# A nanobody against a Bacillus group-specific protein

An exposed phenylalanine marks the site on this target, a group-specific protein from Bacillus. Around it lie strands bearing hydrophobic side chains and several glutamates. All structures and binding outcomes described here came from computation, not experiment.

Target sequence: MNKLGIKLFLEKAKLGANIVICYLEQNESERVSGEIVELDEKSITVKCHLFGTVFSNVEVPFKNIWSHSLEG

Starting nanobody: QVQLQESGGGLVQAGGSLRLSCATSTHLDDNYFVAWFRQAPGKEREFVAVLIFRGDITDYANSVKNRFTISRDNAKNTVYLQMNSLKPEDTAVYYCAAARLDSPRLVSLKNLNWGQGTQVTVSS

Structure prediction before any mutation:
Amino acid sequence: MNKLGIKLFLEKAKLGANIVICYLEQNESERVSGEIVELDEKSITVKCHLFGTVFSNVEVPFKNIWSHSLEG
Amino acid sequence: QVQLQESGGGLVQAGGSLRLSCATSTHLDDNYFVAWFRQAPGKEREFVAVLIFRGDITDYANSVKNRFTISRDNAKNTVYLQMNSLKPEDTAVYYCAAARLDSPRLVSLKNLNWGQGTQVTVSS
């Protein structure tokens, strides 16, 4: 995401909202879905369910995000 | 990098018991979990049981709850899956997997450290 895209996203995004993020991680496309639990000017952290009672908090830099579906 | 090796699979009659072992190449601290998954032919790999080391917290798939028990022996760097009251639908290749809960790459099952698998066959 560029600087304008990040600014517009941060105006809408709230902790607790659900989001789907598509991003690049070491030249691989990754997708994470879940609740926003941390948010700053550089990155977003999403709490996602893996299996059973295991959740992961995944921090994604905005520079690596190429798509998102924020509802919120 | 931690390596995992499953053992203890085999052929057993319905109603019988088996204990699977998952040996780790190194000691796993309390930031780890170890989980068991299984995959039957033509099906996706499915969750069976997990042990979260901090607090020894366990969870199970509904299909195995009250029949399977996950446990560990830290002195032997081994996690066990005790399987009782086995049914033909439990037939699968069983995999153990591990990761740190605080890993920044824990976004999907592909990022776990997987073992090679052990075959369990339950005959009727």

Residues were numbered sequentially along each chain, not by an antibody scheme. Every mutation was in the nanobody, and each mutant was built on and compared with the current lead, initially the starting design.

## The aromatic pocket and CDR3

In the starting model, target Phe51 sat in a pocket formed by nanobody Phe33 and Ala35 (CDR1), Phe37 and Phe47 (framework), Val50 (CDR2) and Leu109 (CDR3).

The first mutant combined phenylalanine 33 to leucine, aspartate 59 to glycine and leucine 101 to tyrosine, and ranked worse. It removed a ring from the pocket and the CDR2 side chain that had hydrogen-bonded to the backbone of target Thr53, while enlarging a CDR3 residue that only grazed target Val54 and Phe55. No reliable complex was predicted, leaving the cause unresolved.

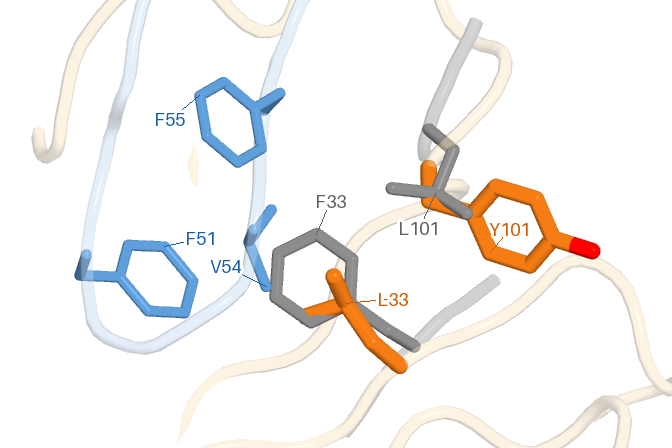
Phenylalanine 33 to leucine and leucine 101 to tyrosine near target Phe51, Val54 and Phe55, with old side chains gray, new ones orange and target residues blue. The close-ups each come from a single predicted structure, whose polar contacts are dashed; the description keeps to bonds found in a majority of the models.

Phenylalanine 33 to tyrosine, proline 104 to lysine, leucine 106 to glutamate and valine 107 to isoleucine together ranked worse. In CDR3, Leu106 had rested against target Leu50 and Ser56, while Val107 met target Val58 and Pro104 brushed it. The new placement was uncertain, but a carboxylate probably suited this largely nonpolar patch poorly.

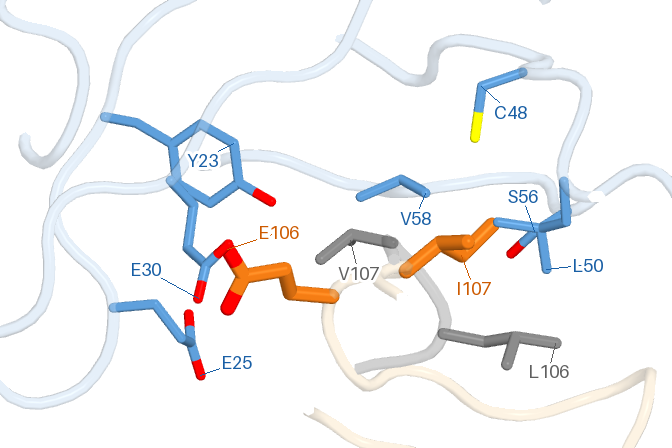
Leucine 106 to glutamate and valine 107 to isoleucine, overlaid on the earlier pose, near target Leu50, Ser56 and Val58.

Pairing leucine 101 to tryptophan with valine 107 to methionine also ranked worse. Both side chains stayed hydrophobic but grew, beside target Val54 and Val58 respectively. No dependable pose emerged to show whether crowding was responsible.

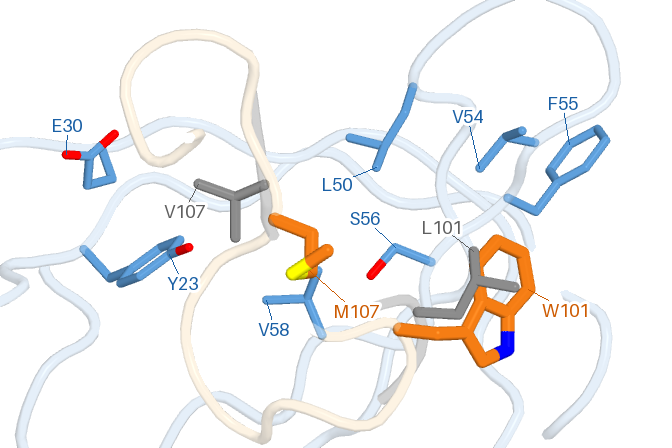
Leucine 101 to tryptophan and valine 107 to methionine near target Val54, Phe55 and Val58.

With leucine 106 to aspartate and valine 107 to glycine, the design ranked worse. Both nonpolar side chains covering target Leu50 and Val58 were gone, which may explain why the nanobody could not be placed with confidence.

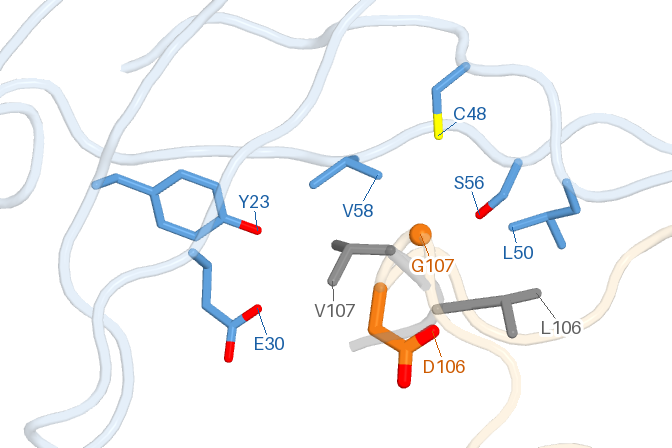
Leucine 106 to aspartate and valine 107 to glycine near target Leu50, Ser56 and Val58.

Aspartate 59 to proline, leucine 106 to valine and serine 108 to glycine gave a worse-ranking mutant. Proline could not supply the side-chain hydrogen bond to target Thr53, valine had less reach toward target Leu50, and glycine probably loosened CDR3 where serine had skimmed that leucine. The binding mode remained unsettled.

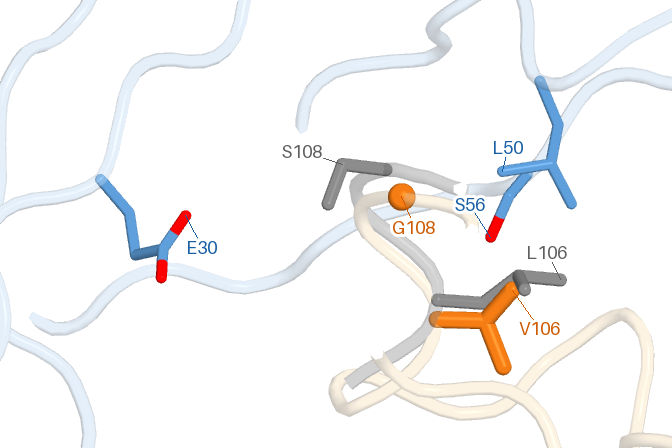
Leucine 106 to valine and serine 108 to glycine near target Leu50 and Ser56.

A mutant carrying aspartate 59 to glutamate, serine 103 to proline, arginine 105 to serine and leucine 106 to phenylalanine ranked worse. In CDR3, Arg105 had hydrogen-bonded to target Gln26, and Ser103 had lain at the edge of target Ser56. Shortening the arginine, stiffening the loop or enlarging residues 59 and 106 could each have contributed, and no trustworthy pose distinguished them.

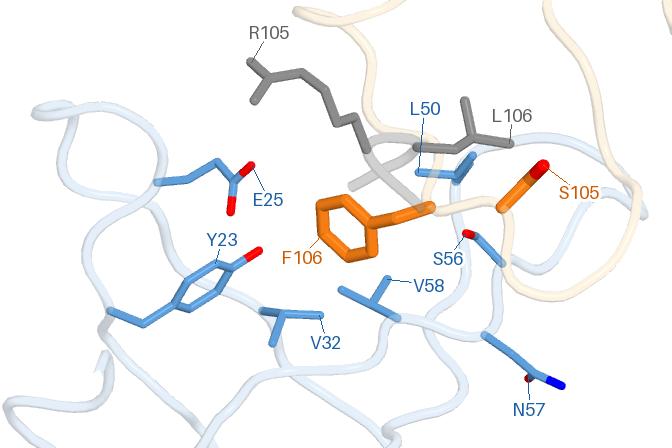
Arginine 105 to serine and leucine 106 to phenylalanine, overlaid on the earlier pose, near target Glu25, Leu50 and Ser56.

The design ranked worse with phenylalanine 33 to valine, isoleucine 52 to leucine and leucine 106 to tryptophan. Ile52, in CDR2, had made only glancing contact with target Thr53 and Val54. Less cover for target Phe51 and more bulk against target Leu50 seemed likelier causes, though the modelled complex was unreliable.

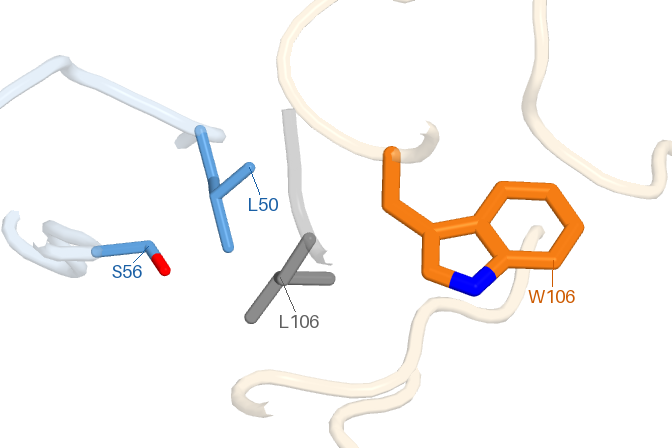
Leucine 106 to tryptophan near target Leu50 and Ser56.

Phenylalanine 33 to leucine with leucine 106 to threonine ranked worse as well. Both mutations reduced the nonpolar surface available to target Phe51 and Leu50, a plausible reason for the lack of a convincing pose.

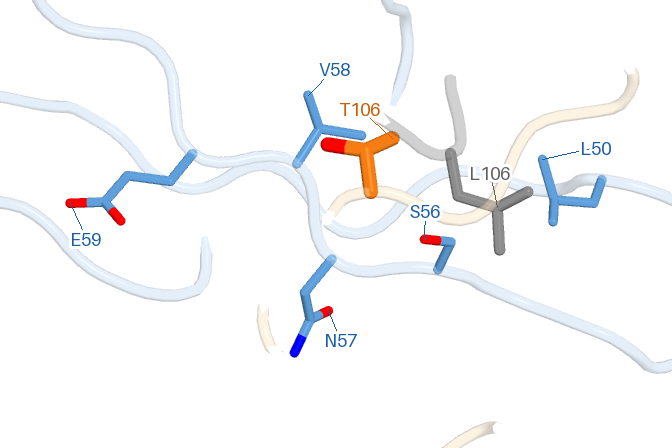
Leucine 106 to threonine near target Leu50 and Ser56.

Valine 50 to tyrosine and leucine 109 to asparagine ranked worse as a pair. Both original residues had enclosed target Phe51, with Val50 also touching target Val54. Tyrosine may have overfilled the pocket while asparagine made its wall polar, although the geometry stayed uncertain.

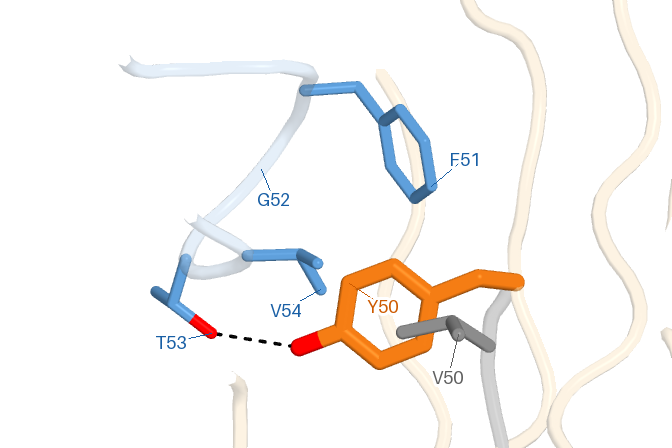
Valine 50 to tyrosine near target Phe51 and Val54.

## The threonine loop and the glutamate patch

Aspartate 59 to asparagine with lysine 110 to arginine ranked better and became the current lead. Asn59, similar in size to aspartate, kept its hold on the backbone of target Thr53 and added hydrogen bonding to that residue. In CDR3, Arg110 did not retain the lysine's salt bridge to target Glu30, but Asn111 now hydrogen-bonded there and Pro104 settled against target Glu25. Neither mutation could be credited alone.

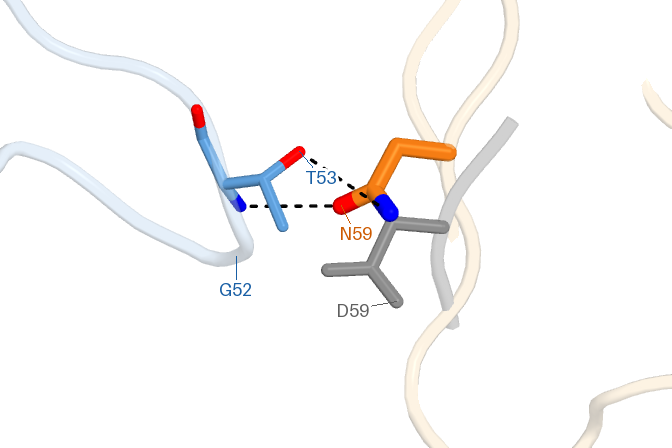
Aspartate 59 to asparagine near target Gly52 and Thr53.

Valine 50 to isoleucine with arginine 105 to histidine ranked far worse. In the current lead, Arg105 had lain against target Glu25 and formed salt bridges with target Glu28 and Glu30. Histidine, shorter and mostly neutral, was unlikely to replace these, and isoleucine added bulk beside target Phe51. No credible pose was found.

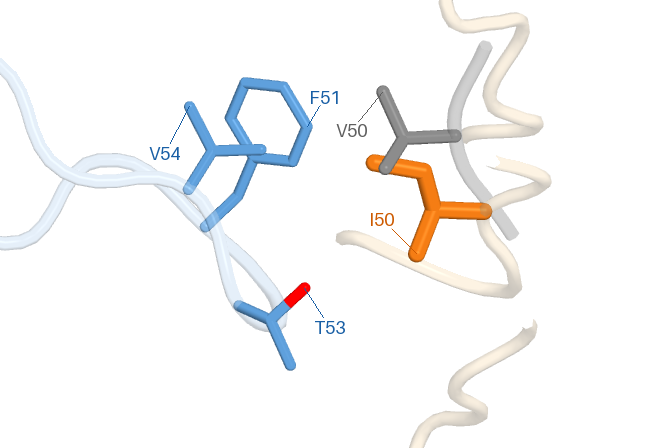
Valine 50 to isoleucine near target Phe51 and Val54.

Asparagine 59 to aspartate, serine 103 to asparagine and asparagine 111 to aspartate ranked better, and all were carried forward. The restored Asp59 kept the same bonds to target Thr53, Asn103 just reached target Asn57, and Asp111 lost the hydrogen bond to target Glu30. Nanobody Pro104 traded packing on target Glu25 for a backbone-to-backbone hydrogen bond with target Glu59, while Arg105 exchanged its salt bridge to target Glu30 for one to Glu25. The gain may have reflected this reseating of CDR3.

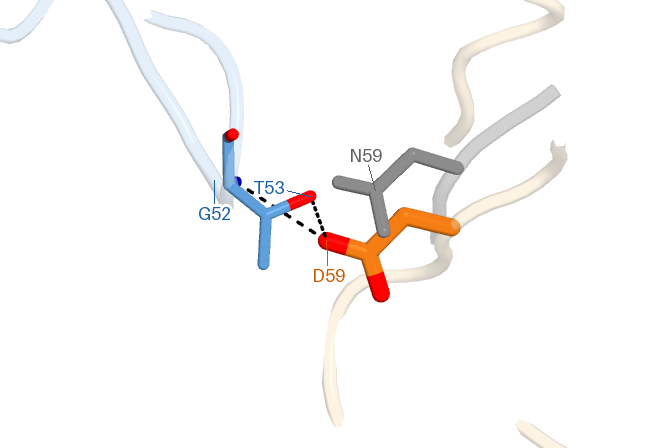
Asparagine 59 to aspartate near target Gly52 and Thr53.

## The pocket walls and the strand surface

Phenylalanine 33 to valine with aspartate 59 to proline ranked worse. Val33 scarcely reached target Phe51, and Pro59 lost the hydrogen bonds and most of the contact with target Thr53. New packing by nanobody Ile52 on target Val54 and nanobody Leu112 on target Phe51 apparently did not compensate.

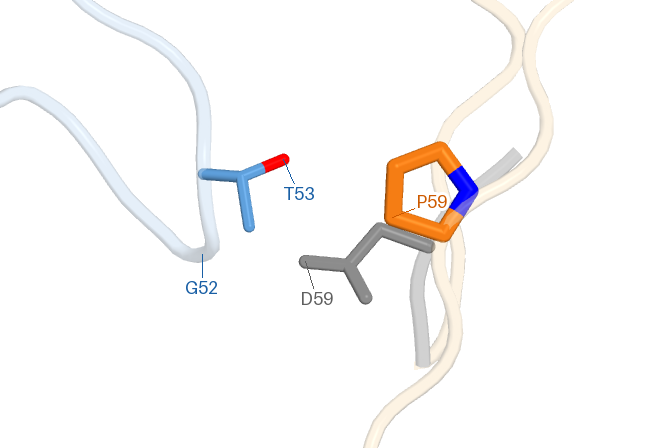
Aspartate 59 to proline near target Gly52 and Thr53.

Combining phenylalanine 33 to leucine, isoleucine 52 to lysine, aspartate 59 to tyrosine and valine 107 to tyrosine ranked far worse. The mutant shrank a pocket wall, put a charge near target Val54 and introduced large rings where shorter side chains had met target Thr53 and Val58. With its placement in doubt, these effects could not be separated.

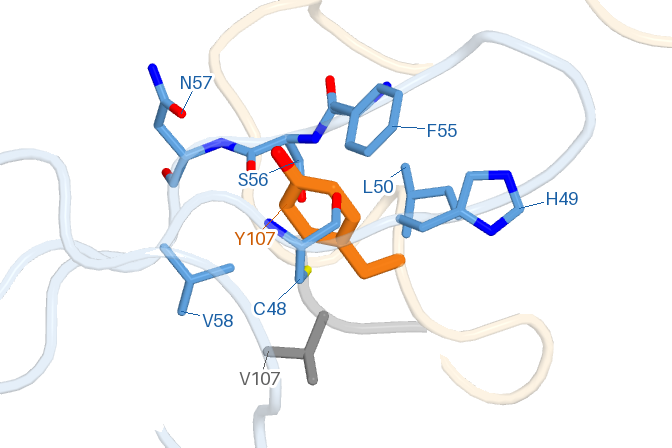
Valine 107 to tyrosine, overlaid on the earlier pose, near target Leu50, Ser56 and Val58.

The ranking was far worse for valine 50 to leucine with arginine 105 to leucine. Nanobody Leu105 could not keep the salt bridge to target Glu25, and a larger residue 50 may again have crowded target Phe51. The prediction yielded no well-defined complex.

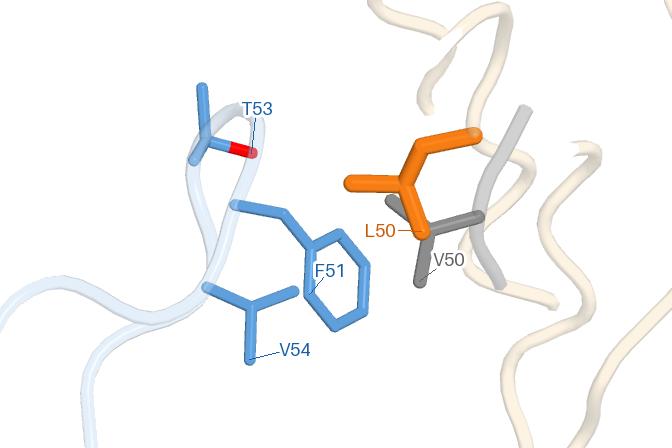
Valine 50 to leucine near target Phe51 and Val54.

Asparagine 31 to serine, arginine 100 to asparagine, valine 107 to histidine and aspartate 111 to asparagine ranked better and gave a new lead. Residues 31 (CDR1), 100 and 111 (CDR3) had no lasting target contact before or after. His107 kept valine's contact with target Val58, extended across target Val32 and Glu30, and hydrogen-bonded to target Glu25, whose salt bridge with Arg105 disappeared. A compact polar ring plausibly suited this boundary between nonpolar and acidic surface, though it was not tested alone.

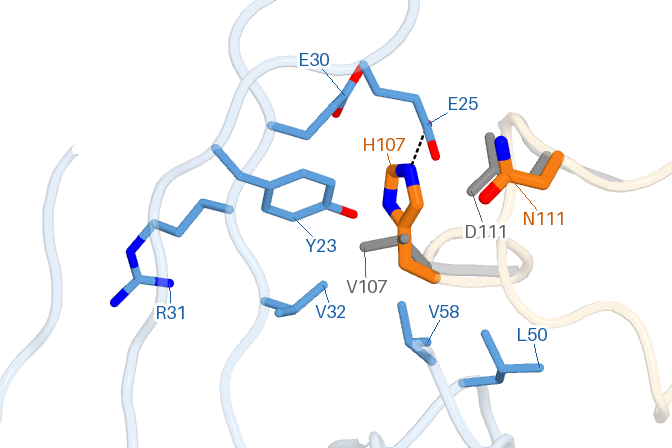
Valine 107 to histidine and aspartate 111 to asparagine near target Glu25, Glu30, Val32 and Val58.

## The complete interface

That mutant was the best overall and ranked far better than the start, with moderate confidence in its predicted interface. It retained Ser31, Asn100, Asn103, His107 and Arg110, the last now forming a salt bridge with target Glu30.

Final nanobody: QVQLQESGGGLVQAGGSLRLSCATSTHLDDSYFVAWFRQAPGKEREFVAVLIFRGDITDYANSVKNRFTISRDNAKNTVYLQMNSLKPEDTAVYYCAAANLDNPRLHSLRNLNWGQGTQVTVSS

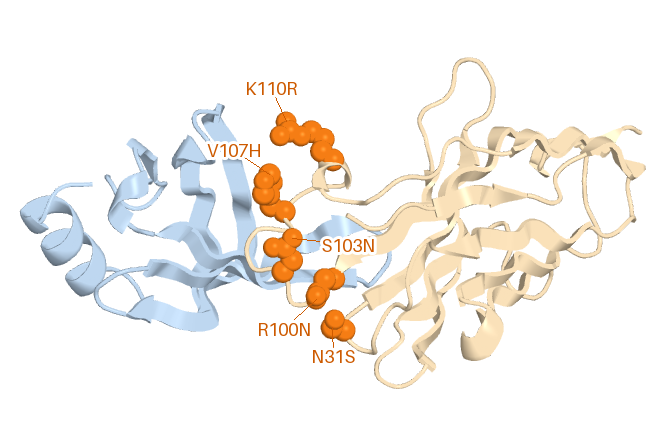
The final complex, with the target pale blue, the nanobody pale orange and side chains differing from the start as orange spheres.

The predictions favored enclosing target Phe51 with the nanobody's aromatic Phe33, Phe37 and Phe47 and aliphatic Ala35, Val50 and Leu109. They also favored a short hydrogen-bonding side chain, aspartate or asparagine, at nanobody position 59 beside target Thr53. In CDR3, the preferred arrangement placed Leu106 against target Leu50, backbone hydrogen bonds from residues 104 and 106 to target Glu59 and Ser56, and His107 between target Val58 and the glutamates, with basic residues nearby at 105 and 110.

Because mutations always came in groups, the cautions remained inferences. The predictions argued against shrinking nanobody Phe33, enlarging Val50, replacing Leu106 or Arg105, making position 109 polar, or putting glycine, proline or a longer side chain at position 59.